Target, the CRISPR-associated endonuclease Cas2 from Halomonas: MAVTGVNWLVCYDIRDSRRLRRVHRCCRHWGMPLQRSVFACALKAEDLGVMIEELRSLMDEGEDDVRLYPIEDLANAIIQGTTRLPLMVESLIRMQQQGIVDDDREPEG

Starting minibinder: MLTDKELAKKIIKFLRKYVKTKEYKKMIMEEFGLDADEDTPEEIERIIEQYAIHLSALPGDRLREIFEKAQ

Predicted starting complex, target first:
């Protein structure tokens, strides 16, 4: 299946804690975290432009570093280590299997 | 057995529950210093869409296997 828009790897190094939090929030709106300061974002061209301008308004161009790299998808990613992505995926799977998310459901009888 | 489209639908259904959990909200606070309760419905919908797109594309069978058993 074709992805909607183009995938971008968004990476940043923000020197101020308040600006960092705002950049985190911006990136969470547009993508999925791969690492603390690295996001995968599936973006149409118009949305890419909006995101770039938002990031520019949040960063200090003299101190901060923001980079966006076009990528295909993550199908060919090489993921080493046992804790990062599997932990997030494992958390989702564990909650589904254990019924933890069912705590939000009404009793069924 | 599941197509990629069918898998993505199951992931989205699960994610709608996951984003309401204390585990998710704790992770957002710990990793990013953000209060997930401040997310608007529009922001939540986009977050779920992005997660589903990228999670369904990842290599490996583990996520697919779990959701195929949950049919």
């Amino acid at each position: 299946m074709a992805v909607t828009g183009v995938n971008w790897l968004v990476c940043y190094d923000i020197r101020d804690s308040r600006r960092l939090r705002r950049v985190h929030r911006c990136c969470r709106h547009w993508g999925m975290p791969l690492q603390r300061s690295v996001f995968a974002c599936a973006l149409k061209a118009e949305d890419l432009g909006v995101m770039i301008e938002e990031l520019r308004s949040l960063m200090d161009e003299g101190e901060d570093d923001v980079r966006l790299y076009p990528i295909e998808d993550l199908a060919n990613a090489i993921i080493q280590g046992t804790t990062r992505l599997p932990l997030m995926v494992e958390s989702l799977i564990r909650m589904q299997q254990q019924g933890i998310v069912d705590d939000d459901r009404e009793p069924e009888g | 057995m599941l197509t990629d489209k069918e898998l993505a639908k199951k992931i989205i259904k699960f994610l709608r529950k996951y984003v309401k959990t204390k585990e998710y909200k704790k992770m957002i606070m710990e990793e990013f210093g953000l209060d997930a309760d401040e997310d608007t419905p529009e922001e939540i919908e986009r977050i779920i869409e992005q997660y589903a797109i990228h999670l369904s594309a990842l290599p490996g069978d583990r996520l697919r296997e779990i959701f195929e058993k949950a049919q």

All structures and outcomes here are computed predictions, and none has been tested experimentally.

The first variant made two changes, Y18F and E38N, in the starting binder, which served as the parent sequence. Tyr18, in helix 1, had rested against target Leu92 and Met95, while Glu38, in a loop, only grazed target Arg25. The variant scored below the parent and was dropped. Phe18 kept Met95 but lost Leu92, and Asn38 made no lasting contact. The binder also shifted, losing the salt bridge from its Glu23 to target Arg94. That rearrangement may explain the decline, but neither change could be blamed alone.

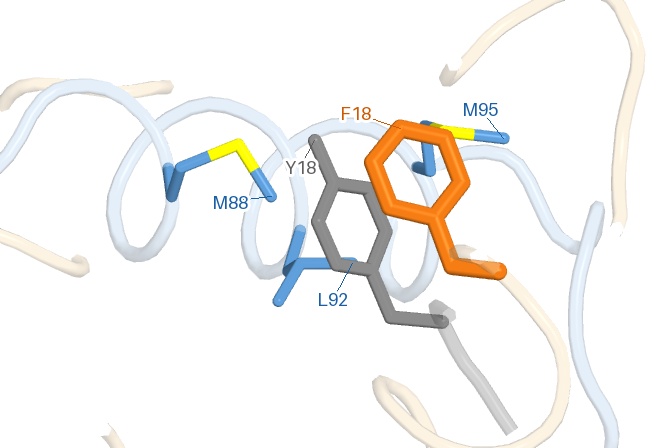
Y18F beside target Met88, Leu92 and Met95, with the old side chain in gray, the new one in orange and target residues in blue. Here and below, any dashes link polar atoms that lie close in one sampled model; the discussion ignores those that don't recur across predictions.

E31K, L34R and Y51N were made together. Binder Glu31 had formed a salt bridge with target Arg36, Leu34 had lain against target Arg21, His24 and Arg25, and Tyr51 had covered target Met32, Pro33 and Met88. Predicted binding was greatly reduced, and the binder could not be placed reliably. New positive charges facing an arginine-rich surface probably caused repulsion, though losing the tyrosine's packing could have mattered as much.

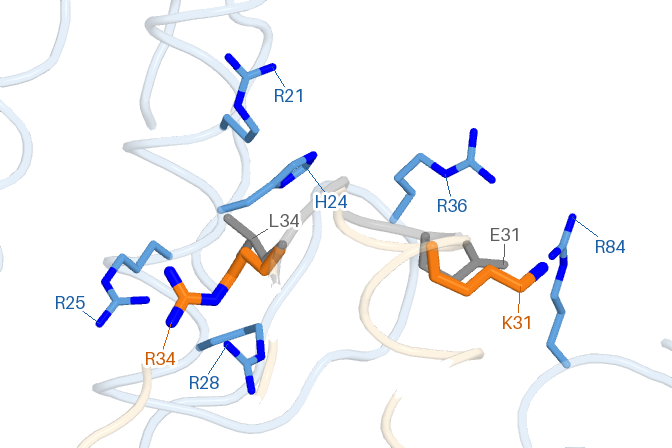
E31K and L34R, with the designs superimposed, near target Arg21, His24, Arg25 and Arg36.

H54N altered a helix 3 histidine that touched target Met32, Ala40, Cys41 and Ala42, all in strands, and hydrogen-bonded to the Ala40 backbone. This variant scored below the parent sequence. Asn54 kept the hydrogen bond and met target Val6, but no longer reached Cys41 or Ala42. Asparagine was probably too short to fill the site.

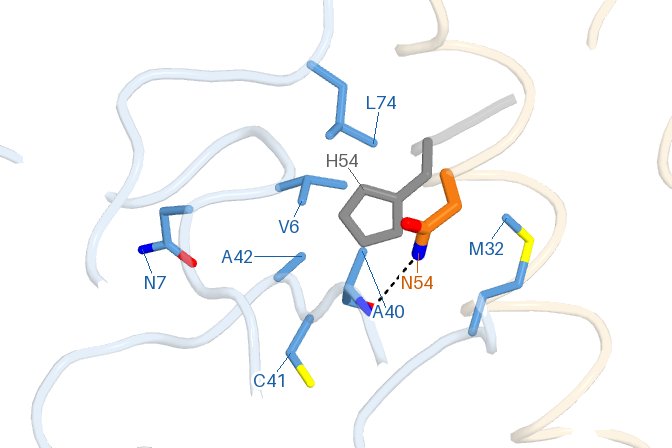
H54N among target Val6, Met32, Ala40, Cys41 and Ala42.

H54M replaced the same histidine, with its bond to target Ala40, by a flexible nonpolar residue. It scored far below the parent, and no dependable binding arrangement emerged. The site seemed to need a polar group as well as bulk, since methionine is a poor hydrogen-bond partner.

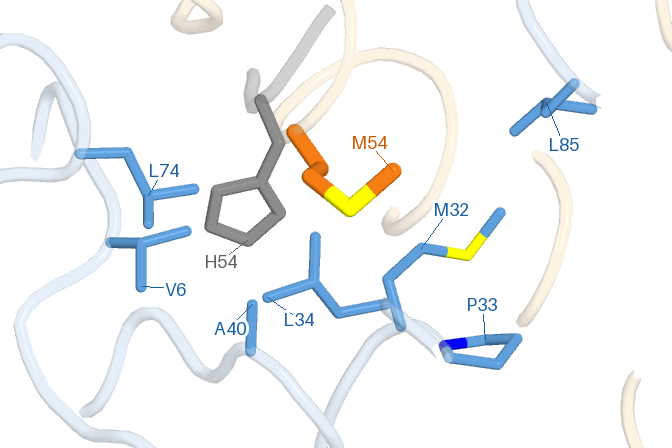
H54M with target Val6, Met32, Ala40 and Leu74.

L55N changed the neighboring binder leucine, which had leaned on target Met32. Predicted binding was essentially unchanged, and the parent sequence was kept. Asn55 lay against target Met88 and Val89 and hydrogen-bonded to the Val89 backbone. The new bond may have roughly offset the lost hydrophobic contact.

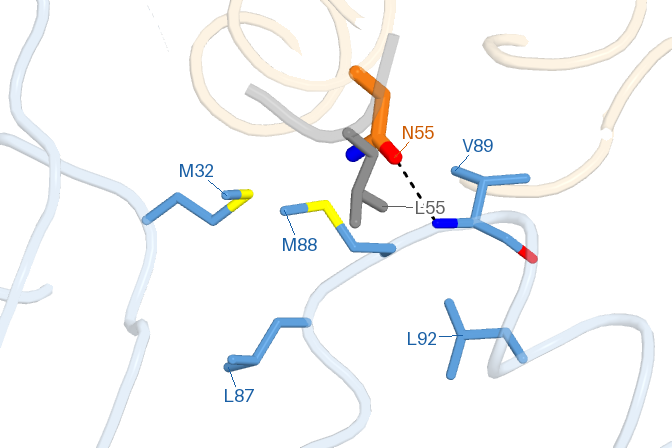
L55N near target Met32, Met88 and Val89.

L34Q replaced the binder's loop leucine, which sat against target Arg21, His24 and Arg25. Predicted binding improved, and this variant became the parent sequence. Gln34 stayed against Arg25 and added a hydrogen bond to the Arg21 backbone. Binder Asp39, Glu43 and Ile47 also gained contacts with target His29, although binder Tyr24 lost its bond to target Arg28. A neutral amide probably suited this polar helix face better than a hydrocarbon did.

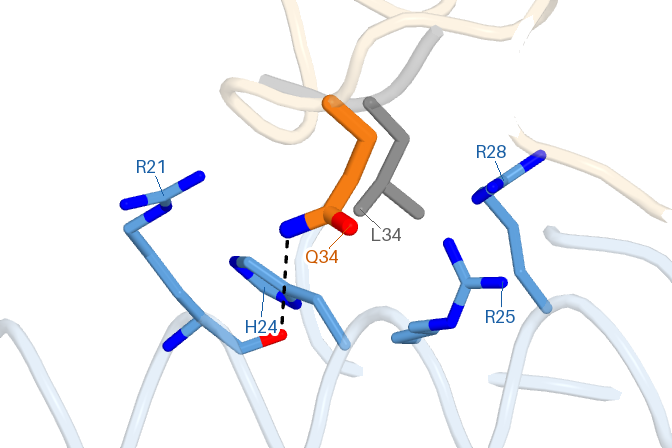
L34Q alongside target Arg21, His24, Arg25 and Arg28.

F67D changed a phenylalanine near the end of helix 3 that only brushed target Gln96. The variant scored far below the parent. Asp67 found no stable partner, the binder moved, and the backbone hydrogen bond between its Ala57 and target Ala75 disappeared. The phenylalanine's slight target contact did not explain so large a loss. Its ring may have supported the binder's own helical core, where a charge would be poorly tolerated.

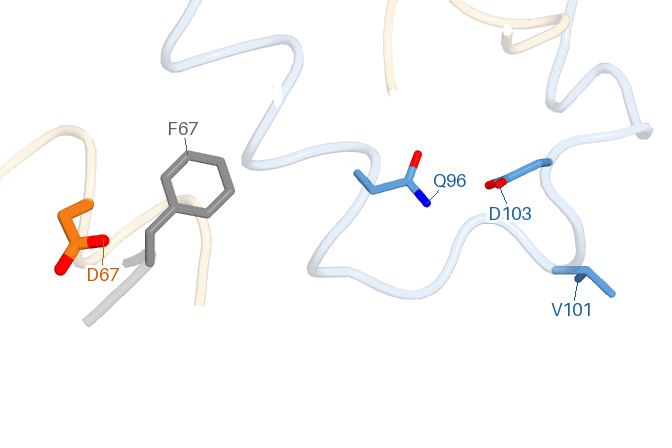
F67D near target Gln96, Val101 and Asp103.

Another variant combined E31F, E43D and H54M. In the parent, Glu31 paired with target Arg36 and Arg84, Glu43 paired with target Arg25 and touched His29, and His54 bonded to the target Ala40 backbone. Predicted binding was sharply reduced. Phe31 lay against target Pro33, Arg36 and Arg84, Asp43 hardly reached His29, and Met54 touched target Val6, Met32 and Ala40. The salt bridges and hydrogen bond at these positions were gone. H54M had been very damaging alone, making it a likely contributor.

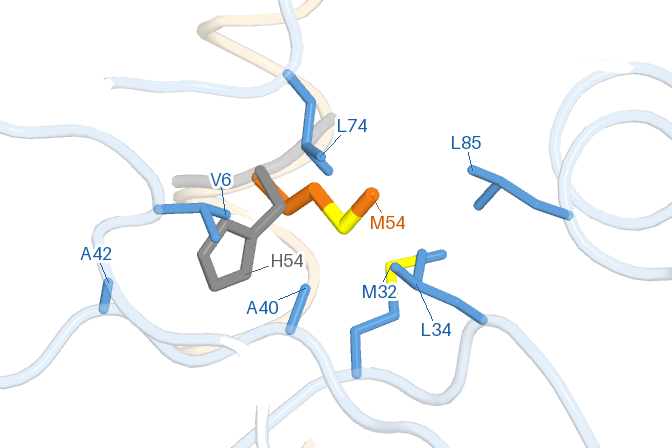
H54M amid target Val6, Met32, Ala40 and Ala42.

H54Q put glutamine in place of the histidine lying across target Met32, Ala40, Cys41 and Ala42. It scored above the parent sequence and was carried forward. Gln54 remained against Met32 and Ala40 and formed a hydrogen bond with target Asn7. One methylene longer than asparagine, and able to hydrogen-bond far better than methionine, glutamine appeared to offer both the reach and the polarity for this site.

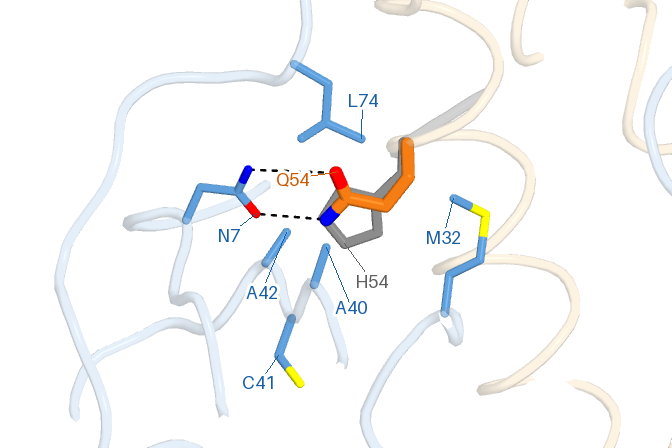
H54Q with target Asn7, Met32, Ala40, Cys41 and Ala42.

E43T, Q50L and I66V all fell in helix 3. Glu43 had contacted target Arg25 and His29, and Ile66 target Ile93 and Gln96. Gln50 had fitted against target Trp30, Gly31 and Ala42, bonding to the Ala42 backbone. The variant scored far below the parent, and its position on the target was uncertain. Leucine could not make the side-chain hydrogen bond of Gln50, a plausible cause that could not be separated from the two shortened side chains.

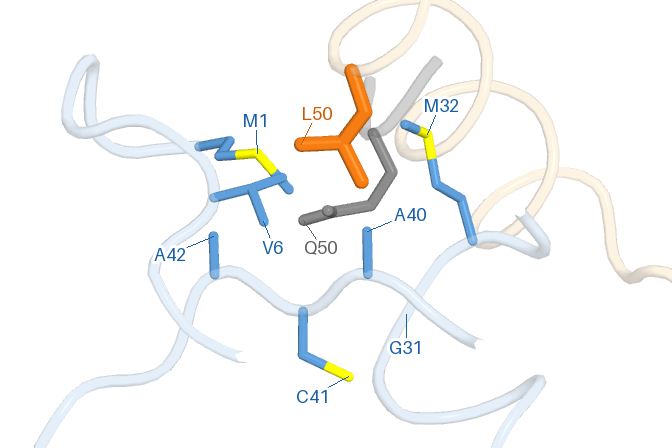
Q50L beside target Gly31, Met32, Ala40 and Ala42.

A8E, E43Q and P59M came next. Binder Ala8 had no persistent target contact, Glu43 had its salt bridge to target Arg25 and its contact with His29, and Pro59 rested on target Ala75. Predicted binding improved, and all three changes entered the parent sequence. Glu8 stayed off the interface, Gln43 kept His29 without the salt bridge, and Met59 reached target Leu85 and Val89. Methionine's packing on this hydrophobic helix may have helped, although no variant tested it alone.

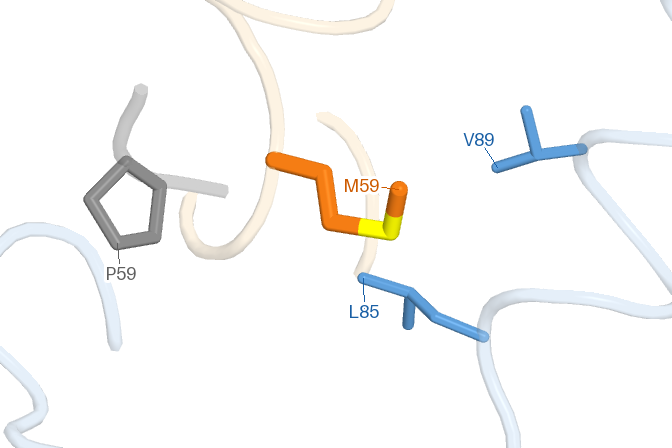
P59M, with the designs superimposed, next to target Leu85 and Val89.

F32E, Q43K and R46G were then applied. Phe32, in helix 2, had nestled among target His24, Arg25, Arg28 and Phe39, while Gln43 touched target His29 and Arg46 touched target Trp30. Predicted binding was greatly reduced. In a shifted complex, Glu32 formed salt bridges with Arg25 and Arg28 and a hydrogen bond with His24, but left Phe39. Neither Lys43 nor Gly46 held on to the target. The new charge pairs apparently could not repay the lost packing, and glycine may also have weakened helix 3.

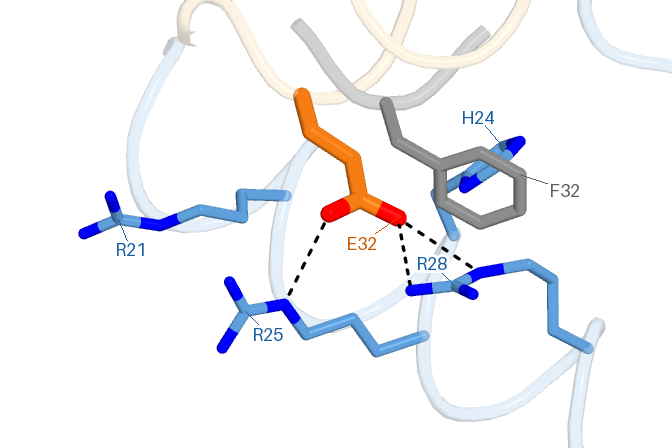
F32E, with the designs superimposed, among target Arg21, His24, Arg25 and Arg28.

Y18F was paired with E31M. By this point binder Tyr18 lay against target Met88 and Ser91, and Glu31 hydrogen-bonded to target His24. The variant scored above the parent sequence and replaced it. The binder repositioned, bringing Phe18 against target Leu85, Met88 and Leu92 and its Phe14 against target Val89 and Ile93. Met31 bonded through its backbone to target Arg36. Fuller coverage of the hydrophobic helix was a likely benefit. Since Y18F had also appeared in a lower-scoring variant, either its value depended on context or the accompanying changes decided the outcomes.

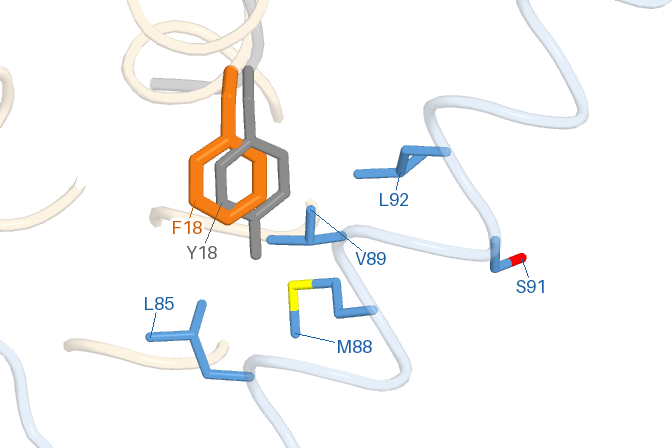
Y18F facing target Leu85, Met88, Val89, Ser91 and Leu92.

F18M exchanged that ring, seated on target Leu85, Met88 and Leu92, for a flexible chain. The result scored far below the parent. Met18 touched the same residues, so its own contacts did not explain the fall. Farther away, binder Asp39 and Gln43 lost their hydrogen bonds to target His29. A rigid aromatic ring may have been needed to hold the binder's helices in register.

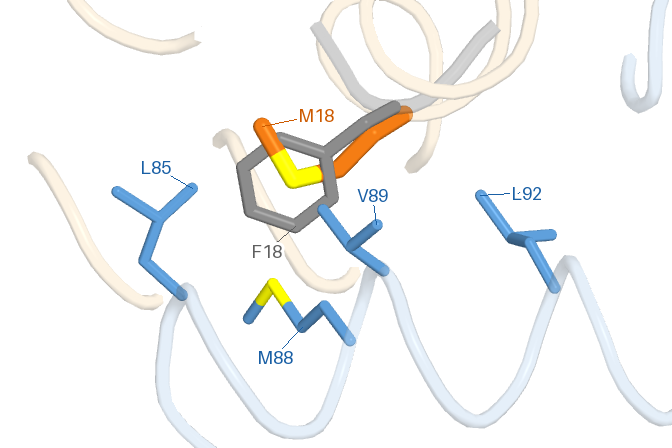
F18M, with the designs superimposed, beside target Leu85, Met88, Val89 and Leu92.

D39L, Q54L and L63Y were introduced together. Binder Asp39 had paired with target Arg28 and bonded to His29. Gln54 had bonded to target Asn7 while touching Met32, Ala40 and Leu74, and Leu63 had only skimmed target Val89 and Ile93. Predicted binding was severely reduced, with no trustworthy placement of the binder. Both new leucines removed polar groups that probably anchored the interface, consistent with the earlier results for methionine at position 54. Crowding by the tyrosine could not be excluded.

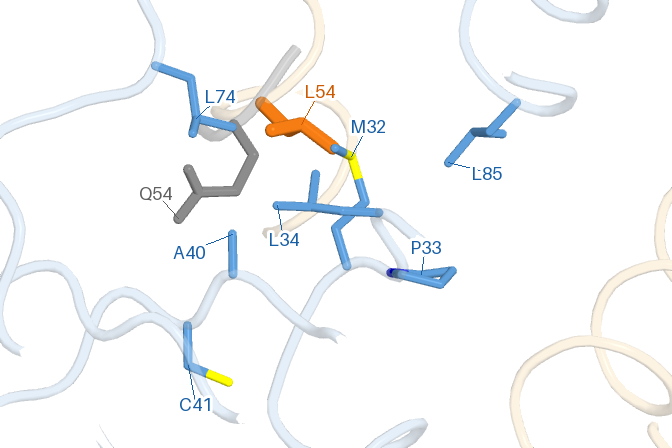
Q54L, with the designs superimposed, near target Met32, Ala40, Cys41 and Leu74.

E23W, R62M and F67L changed residues facing the target's hydrophobic helix. Glu23 had touched target Met88 and Leu92, Arg62 had formed a salt bridge with target Glu90 close to the like-charged Arg94, and Phe67 had rested on target Ile93. This variant scored far below the parent and was dropped. Trp23 met target Ser91 and Arg94, Met62 met target Val89, and Leu67 scarcely reached target Gln96. The binder slid, pulling its Phe14 off Val89 and Ile93 and its Phe18 off target Leu85. The lost salt bridge and disturbed aromatic packing may both have contributed.

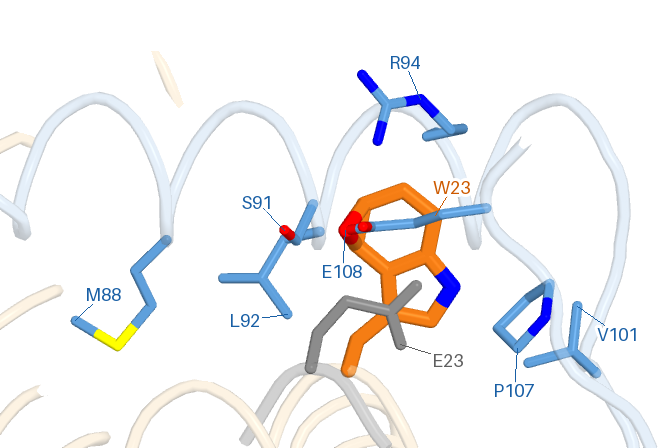
E23W near target Met88, Ser91, Leu92 and Arg94.

The best design carried A8E, Y18F, E31M, L34Q, E43Q, H54Q and P59M. It scored far above the starting binder, and its interface was predicted with confidence.

Its sequence: MLTDKELEKKIIKFLRKFVKTKEYKKMIMEMFGQDADEDTPEQIERIIEQYAIQLSALMGDRLREIFEKAQ

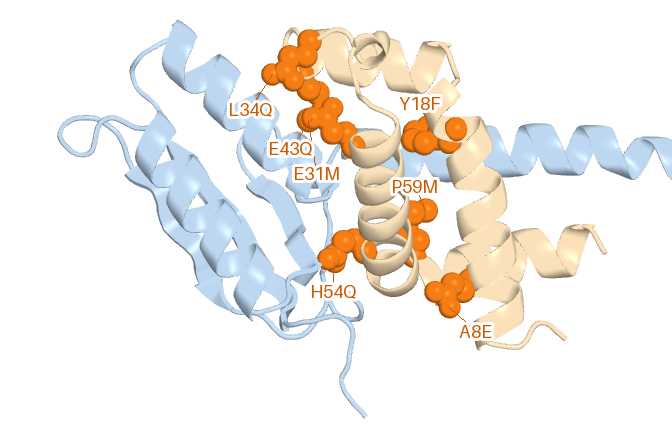
The whole final complex, with the target in pale blue, the binder in pale orange and the side chains that differ from the start as orange spheres.

The predictions favored a binder that matched three different surfaces. Along the target's hydrophobic helix, from Leu85 to Ile93, they favored nonpolar packing by binder Phe14, Phe18, Met27, Met59 and Phe67, with Arg62 pairing with target Glu90 at the edge. Single changes supported an aromatic ring over methionine at position 18 and over aspartate at position 67, whereas position 55 tolerated asparagine.

On the target's strands, they favored side chains that could both pack and hydrogen-bond. Binder position 54 gave the clearest evidence: glutamine, reaching target Asn7, scored above histidine, while asparagine scored below it and methionine far below. Nearby, binder Gln50 bonded to the target Ala42 backbone and Tyr51 covered target Met32 and Pro33, though neither was changed alone.

Against the target's basic helix, from Arg21 to His29, they favored glutamine at binder position 34, accompanied by the acidic Asp39, the polar Gln43 and the ring of Phe32. Variants that added positive charge here or traded that ring for an acid scored far lower, always in combination with other changes. Across the interface, the predictions argued against replacing the polar groups at binder positions 39, 50 and 54 with nonpolar ones, and against assuming that a large hydrophobic residue was dispensable because it made little contact with the target.